Engineer: What surface of the target does the binder cover?

Analyst: A largely hydrophobic patch of strands, with adjoining loops and a helix, on a bacterial DUF1805 domain-containing protein. Every structure and outcome here is a computed prediction, with no laboratory measurement behind it.

Engineer: The target sequence is: MDAGAIQEHLELLQFDLARPLLVMKAPKGILGCGYINVETCNKTGEVCAIVTGVNTFDDMRKAKVVATSNKAVELGIQVGESGQDALNKMR

The starting nanobody is: QVKLEESGGGLVQAGGSLRLSCAASGRTDSLSLMGWFRQTPGKERELVAAIFLSISLTHYADSVKGRFTISRDNAKSTVYLQMNSLKPEDTAVYYCAAPGRRPSENYWGPGTQVTVSS

In silico complex, binder last:
């Protein structure tokens, strides 16, 4: 169990593959891996920030956000910031 | 503990359709992600589709986009895979899954055979 995830009220979702499907669900949105399509998030009105090249949840925290849904932009999440910075804004 | 059980597999001609069902029982009120995987002999299981139960988010493998649809029953812990325009290369054992913390801790159903004839 990631101790930081408990303090951050994060739900950690994973399916193991050669490249795992990884999602960190925060109170206000999600940090998703490259499998997640921001256009789907835009249709549902979900706050989504996407990172790529990740194999663990620690990787996701350190990686740079490469895409944001419209609602994520409204929350102040920016492409190029760390996944951790994005998670902090979704608290 | 979660138990998963697939149904709906069978033999179908190319171009046909099947609908798979995955019934979940046990501690299901905390499930937030379910998926369908498939496996052919001698190969590893591959993800076909996933649905996030607490948000309206779905994911599909490129090979099935536009042909397969994952969905859920709002009243039950049941997830479906609607498989349209089936091809012989879709032939596989299809497994329903829910994640654990590690791959060895994932909950798996026993699998259902789908066979698509030319």

Numbering runs sequentially along each chain, without an antibody scheme. Where do they meet?

Analyst: Binder L33, F37, A97 and P99 surround target F15, while CDR2 covers target I36, T40 and their neighbors. We compare each variant with the reference, the best design so far.

Engineer: True or false: G to K at binder position 35, in CDR1, weakens binding.

Analyst: True, predicted binding is weaker. The glycine only grazes target F15, and with lysine the binder has no reliable placement. A long, charged side chain probably fits poorly beside that ring.

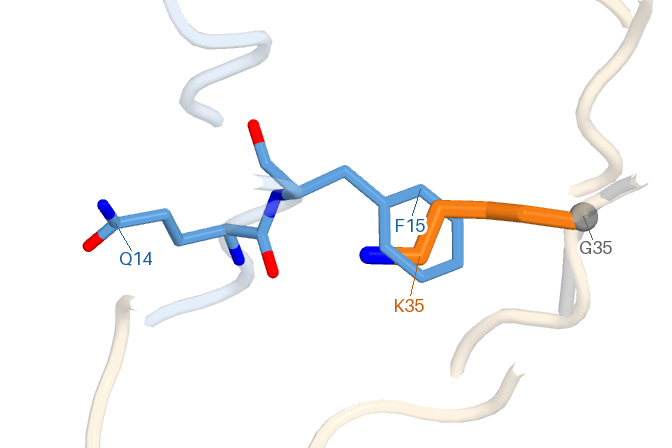
G to K at position 35, overlaid on the reference pose near target Q14 and F15, with the old side chain gray, the new one orange and target residues blue. Each close-up shows one of several predicted models, with close polar atoms joined by dashes; the description keeps to bonds found in a majority of the models.

Engineer: Would S to R at position 32 with M to V at 34, both in CDR1, make a stronger or weaker candidate?

Analyst: Stronger, the predictions suggest, and this becomes the reference. Arginine replaces serine's hydrogen bond to target E11 with a salt bridge and still touches target L13. Valine, like methionine, only brushes target F15. The charge pairing is a plausible cause, but the substitutions aren't separated.

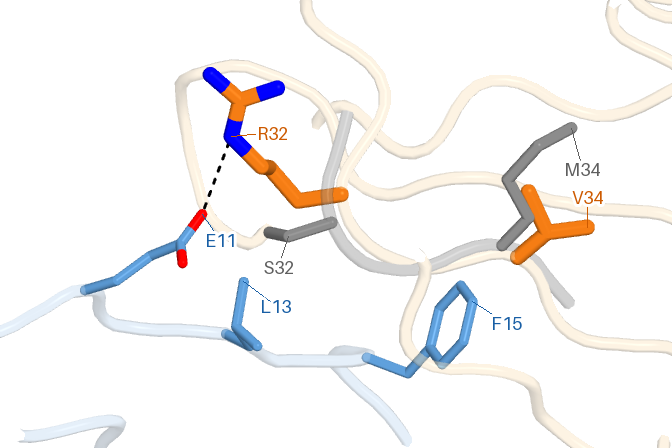
S to R at position 32 and M to V at 34, with target E11, L13 and F15.

Engineer: Do A to L at position 98 and N to Y at 106, in CDR3, disrupt association?

Analyst: Yes, predicted association suffers badly. Both original residues barely reach the target. Tyrosine gains contact with target F15 and the D16 backbone, but leucine finds no lasting partner, and binder R32 loses target L13. The added bulk may shift the loops.

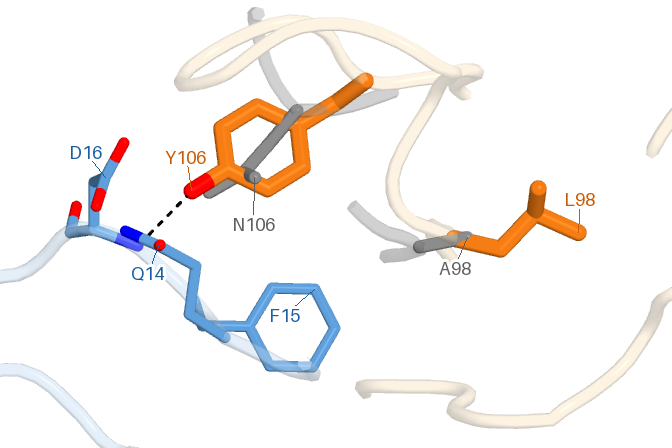
A to L at position 98 and N to Y at 106, with target Q14, F15 and D16.

Engineer: True or false: R to K at position 32 with L to E at 57, in CDR2, weakens binding.

Analyst: True, it is predicted to be far weaker, with no dependable binding arrangement. Lysine keeps the positive charge, whereas glutamate puts a charge where leucine rests against target I36 and T40. That makes glutamate the likelier culprit, though both change together.

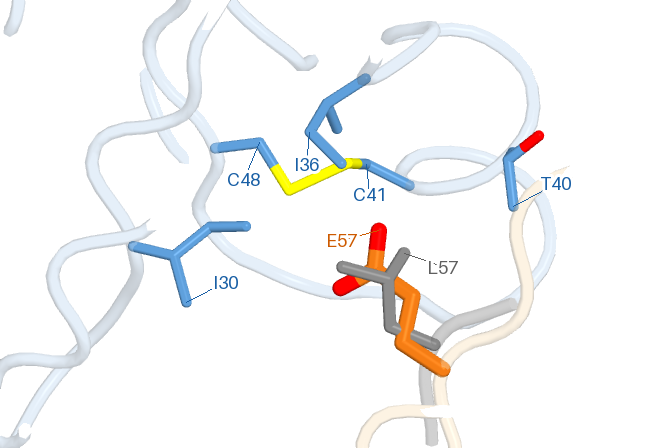
L to E at position 57, overlaid on the reference pose near target I36, T40 and C41.

Engineer: Would S to W at position 54, in CDR2, give a stronger or weaker candidate?

Analyst: Stronger, as modelled, so it is carried forward. Serine's hydrogen bond to target E11 gives way to a broad ring lying against target L13, K25 and I30. Covering that nonpolar surface probably outweighs the lost bond. Binder R32 now also touches target K25, despite their like charges.

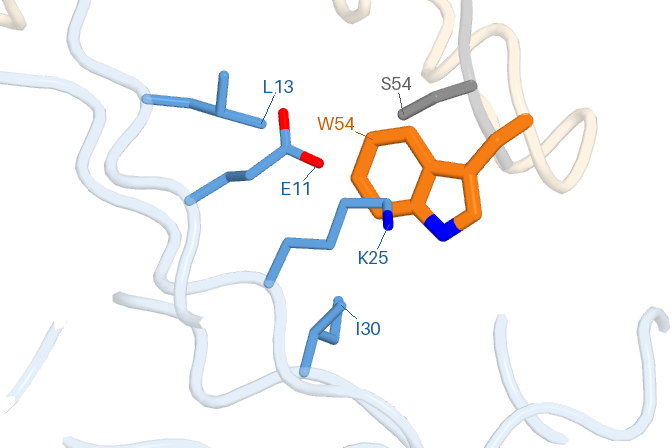
S to W at position 54, with target E11, L13, K25 and I30.

Engineer: Do V to N at position 34 and S to M at 56 disrupt association?

Analyst: Yes, severely in the prediction, which settles on no clear pose. The valine only skims target F15 and the serine target T44, so contacts explain little. Position 34 usually points into a nanobody's core, where asparagine could be unfavorable, but methionine may contribute too.

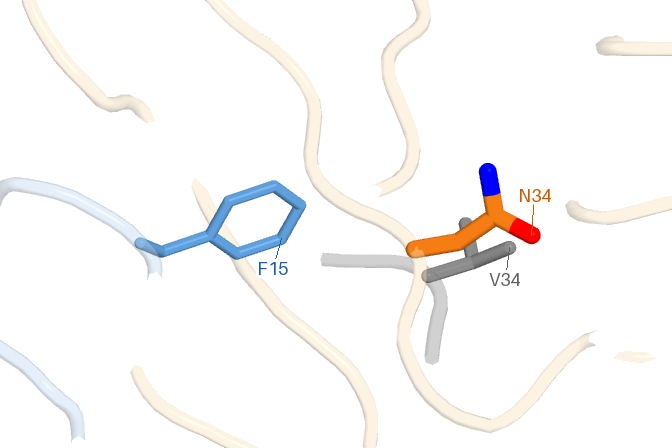
V to N at position 34, with target F15.

Engineer: True or false: L to A at position 33, in CDR1, weakens binding.

Analyst: True, computed binding weakens. Alanine still touches target F15 but offers less hydrophobic surface, and neighboring binder R32 loses target K25. Leucine may help position the loop.

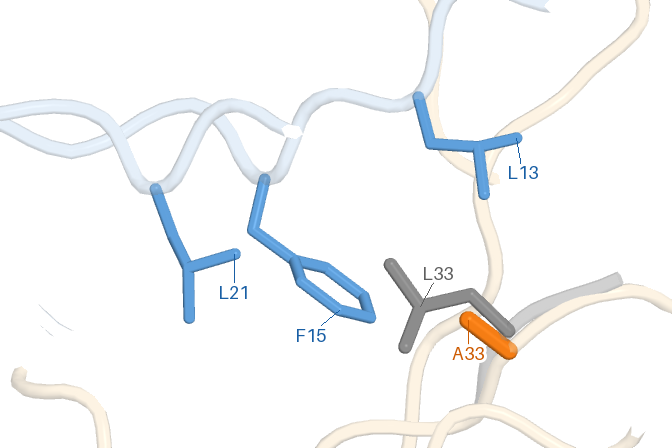
L to A at position 33, with target L13, F15 and L21.

Engineer: Would G to I at position 35 make a stronger or weaker candidate?

Analyst: Much weaker, by prediction. Isoleucine presses against target F15 more fully than glycine, and binder L33 gains target L13 and L21, but binder R32 loses packing with target E11 and K25. Since lysine also fares poorly here, the problem is probably lack of room.

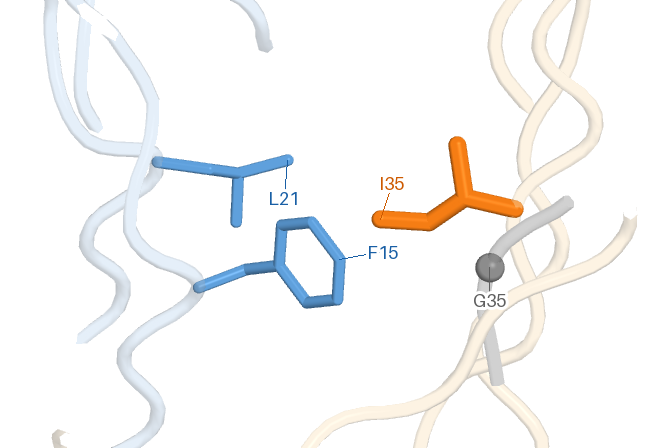
G to I at position 35, with target F15 and L21.

Engineer: Does V to I at position 34 disrupt association?

Analyst: Yes, the predicted loss is large. Valine's faint touch on target F15 fades, binder R32 leaves target K25, and binder I55 trades target E46 for K25. The effect seems indirect, perhaps through the way this residue seats the loops.

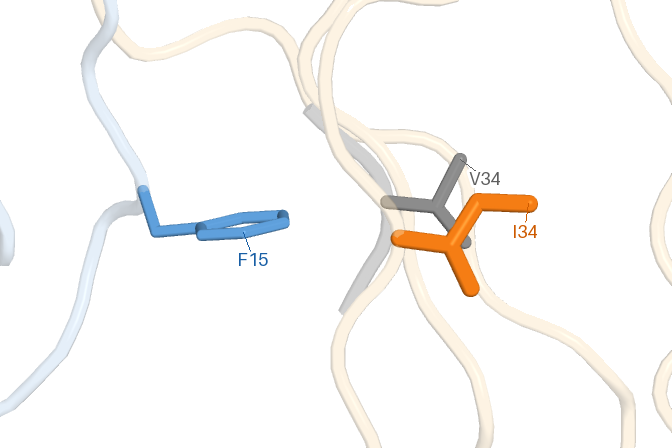
V to I at position 34, with target F15.

Engineer: True or false: L to M at position 33 weakens binding.

Analyst: True, and by a wide predicted margin. Methionine keeps contact with target F15, yet binder R32 loses packing with target E11 and K25, and gains elsewhere don't compensate. Taken with alanine, this suggests leucine's particular shape matters.

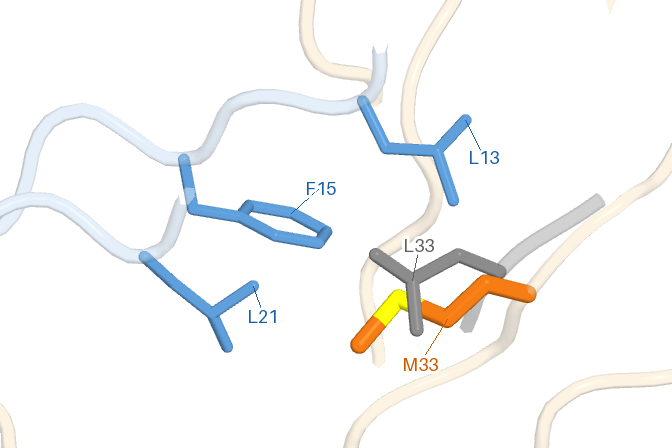
L to M at position 33, with target L13, F15 and L21.

Engineer: Would G to R at position 35 with A to G at 97, in CDR3, be stronger or weaker?

Analyst: Far weaker, the modelling suggests, with no trustworthy pose. Both original residues lie at the edge of target F15. Arginine fits the idea of crowding at position 35, though glycine could also loosen CDR3.

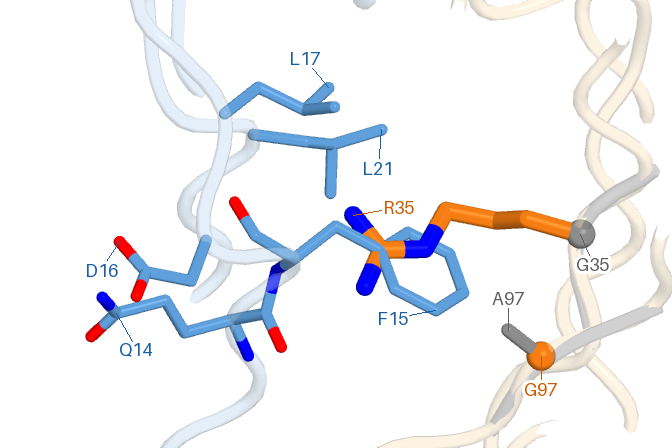
G to R at position 35 and A to G at 97, overlaid on the reference pose near target F15, L17 and L21.

Engineer: Does L to K at position 57 disrupt association?

Analyst: Yes, predicted association falls sharply. Leucine nestles among target I36, T40 and C41, while the lysine variant cannot be placed with confidence. Alongside the glutamate variant, this suggests a nonpolar spot that tolerates neither charge.

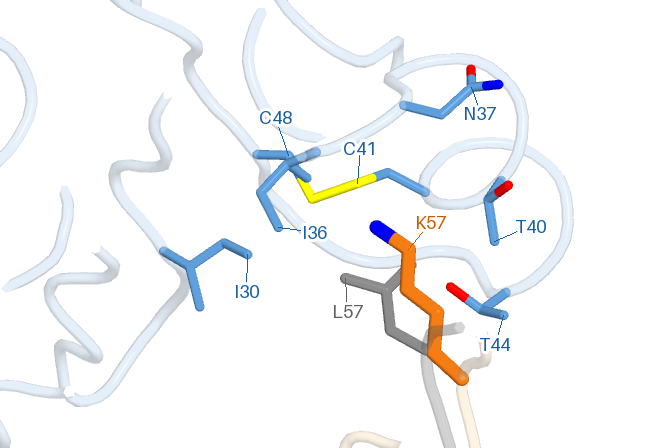
L to K at position 57, with target I36, T40 and C41.

Engineer: True or false: L to I at position 33 with N to Y at 106 weakens binding.

Analyst: True, expected binding is much weaker. Isoleucine keeps target F15 and adds L13. Tyrosine gains contacts with target D16 but loses the hydrogen bond asparagine now makes to the target Q14 backbone, and binder P103 leaves target L12 and F57. Both variants carrying this tyrosine fare badly, but neither isolates it.

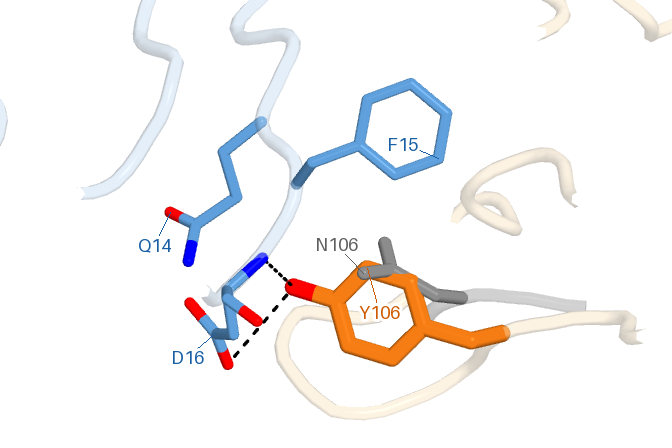
N to Y at position 106, with target Q14, F15 and D16.

Engineer: Would R to Q at position 32 with T to D at 58, in CDR2, be stronger or weaker?

Analyst: Weaker, on these predictions. Glutamine hydrogen bonds to target E11 and K25 and removes the like-charge pairing, but gives up the salt bridge. Aspartate, like threonine, hardly meets target T40. The lost bridge may matter, though aspartate could share the blame.

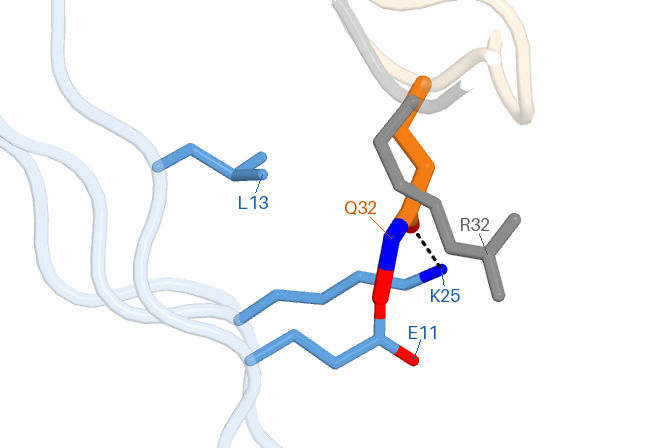
R to Q at position 32, with target E11, L13 and K25.

Engineer: Does R to K at position 32, by itself, disrupt association?

Analyst: Yes, it is computed to weaken. Lysine keeps the salt bridge to target E11 but loses target K25. Binder P103 also loses its contacts, and binder N106 its bond to target Q14. Charge alone seems insufficient, so arginine's reach and flat end probably help.

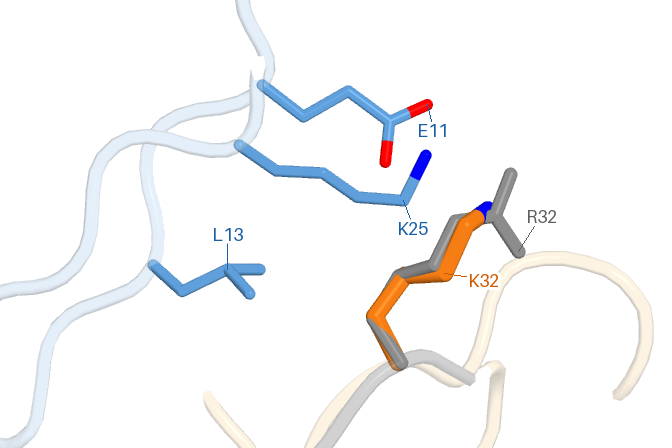
R to K at position 32, with target E11, L13 and K25.

Engineer: True or false: R to Y at position 32 with P to Y at 103, in CDR3, weakens binding.

Analyst: True, predicted binding is far weaker and the pose uncertain. Tyrosine cannot form arginine's salt bridge to target E11, and the other substitution removes a rigid proline resting on target L12 and F57. Either could be responsible.

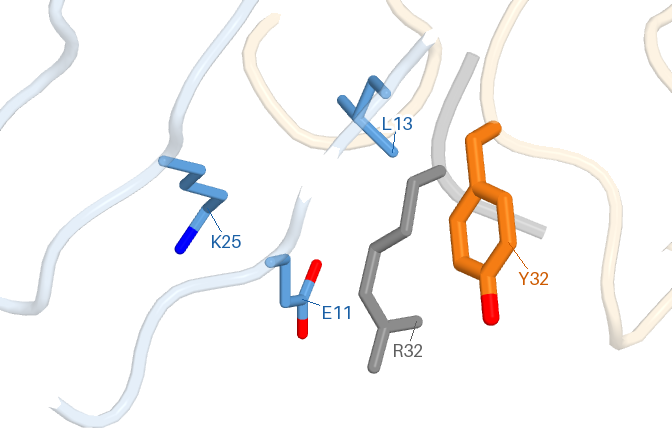
R to Y at position 32, with target E11, L13 and K25.

Engineer: Would S to A at position 56, in CDR2, give a stronger or weaker candidate?

Analyst: Stronger, according to the prediction, and it becomes the reference. Serine scarcely touches target T44 and alanine makes no consistent contact, so the contacts don't explain the gain.

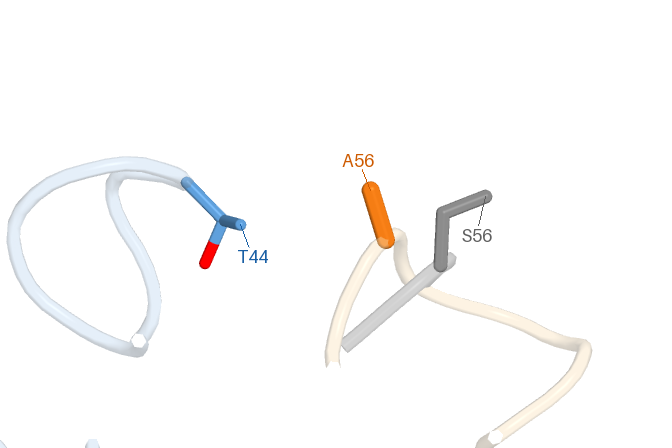
S to A at position 56, with target T44.

Engineer: Which design is best overall?

Analyst: The one combining S to R at position 32, M to V at 34, S to W at 54 and S to A at 56. It is predicted to bind far better than the start, with a confidently modelled interface.

Its sequence is: QVKLEESGGGLVQAGGSLRLSCAASGRTDSLRLVGWFRQTPGKERELVAAIFLWIALTHYADSVKGRFTISRDNAKSTVYLQMNSLKPEDTAVYYCAAPGRRPSENYWGPGTQVTVSS

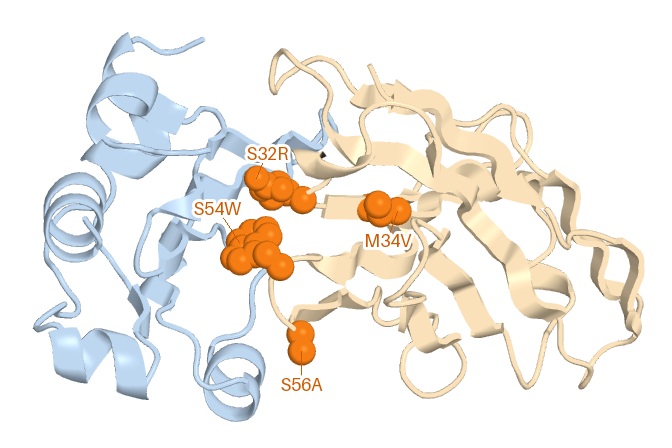
The final complex, with the target pale blue, the binder pale orange and side chains that differ from the start as orange spheres.

Engineer: What does this target want from a binder?

Analyst: The predictions favor well-fitted hydrophobic coverage. Binder L33, F37 and P99 surround target F15, and binder L47 covers target L17 and Y35. In CDR2, W54 spreads over target L13, K25 and I30, while F52 and L57 meet target I36. Binder P103 adds a compact contact with target L12 and F57.

The favored polar contacts are binder R32 pairing with target E11, binder H59 bonding to the target Y35 backbone, and binder N106 to the target Q14 and D16 backbone.

The predictions also favor glycine at binder position 35, valine at 34 and alanine at 56, although these scarcely touch the target. They argue against charge at 57, bulk at 35, and even conservative replacements for R32, L33 or V34.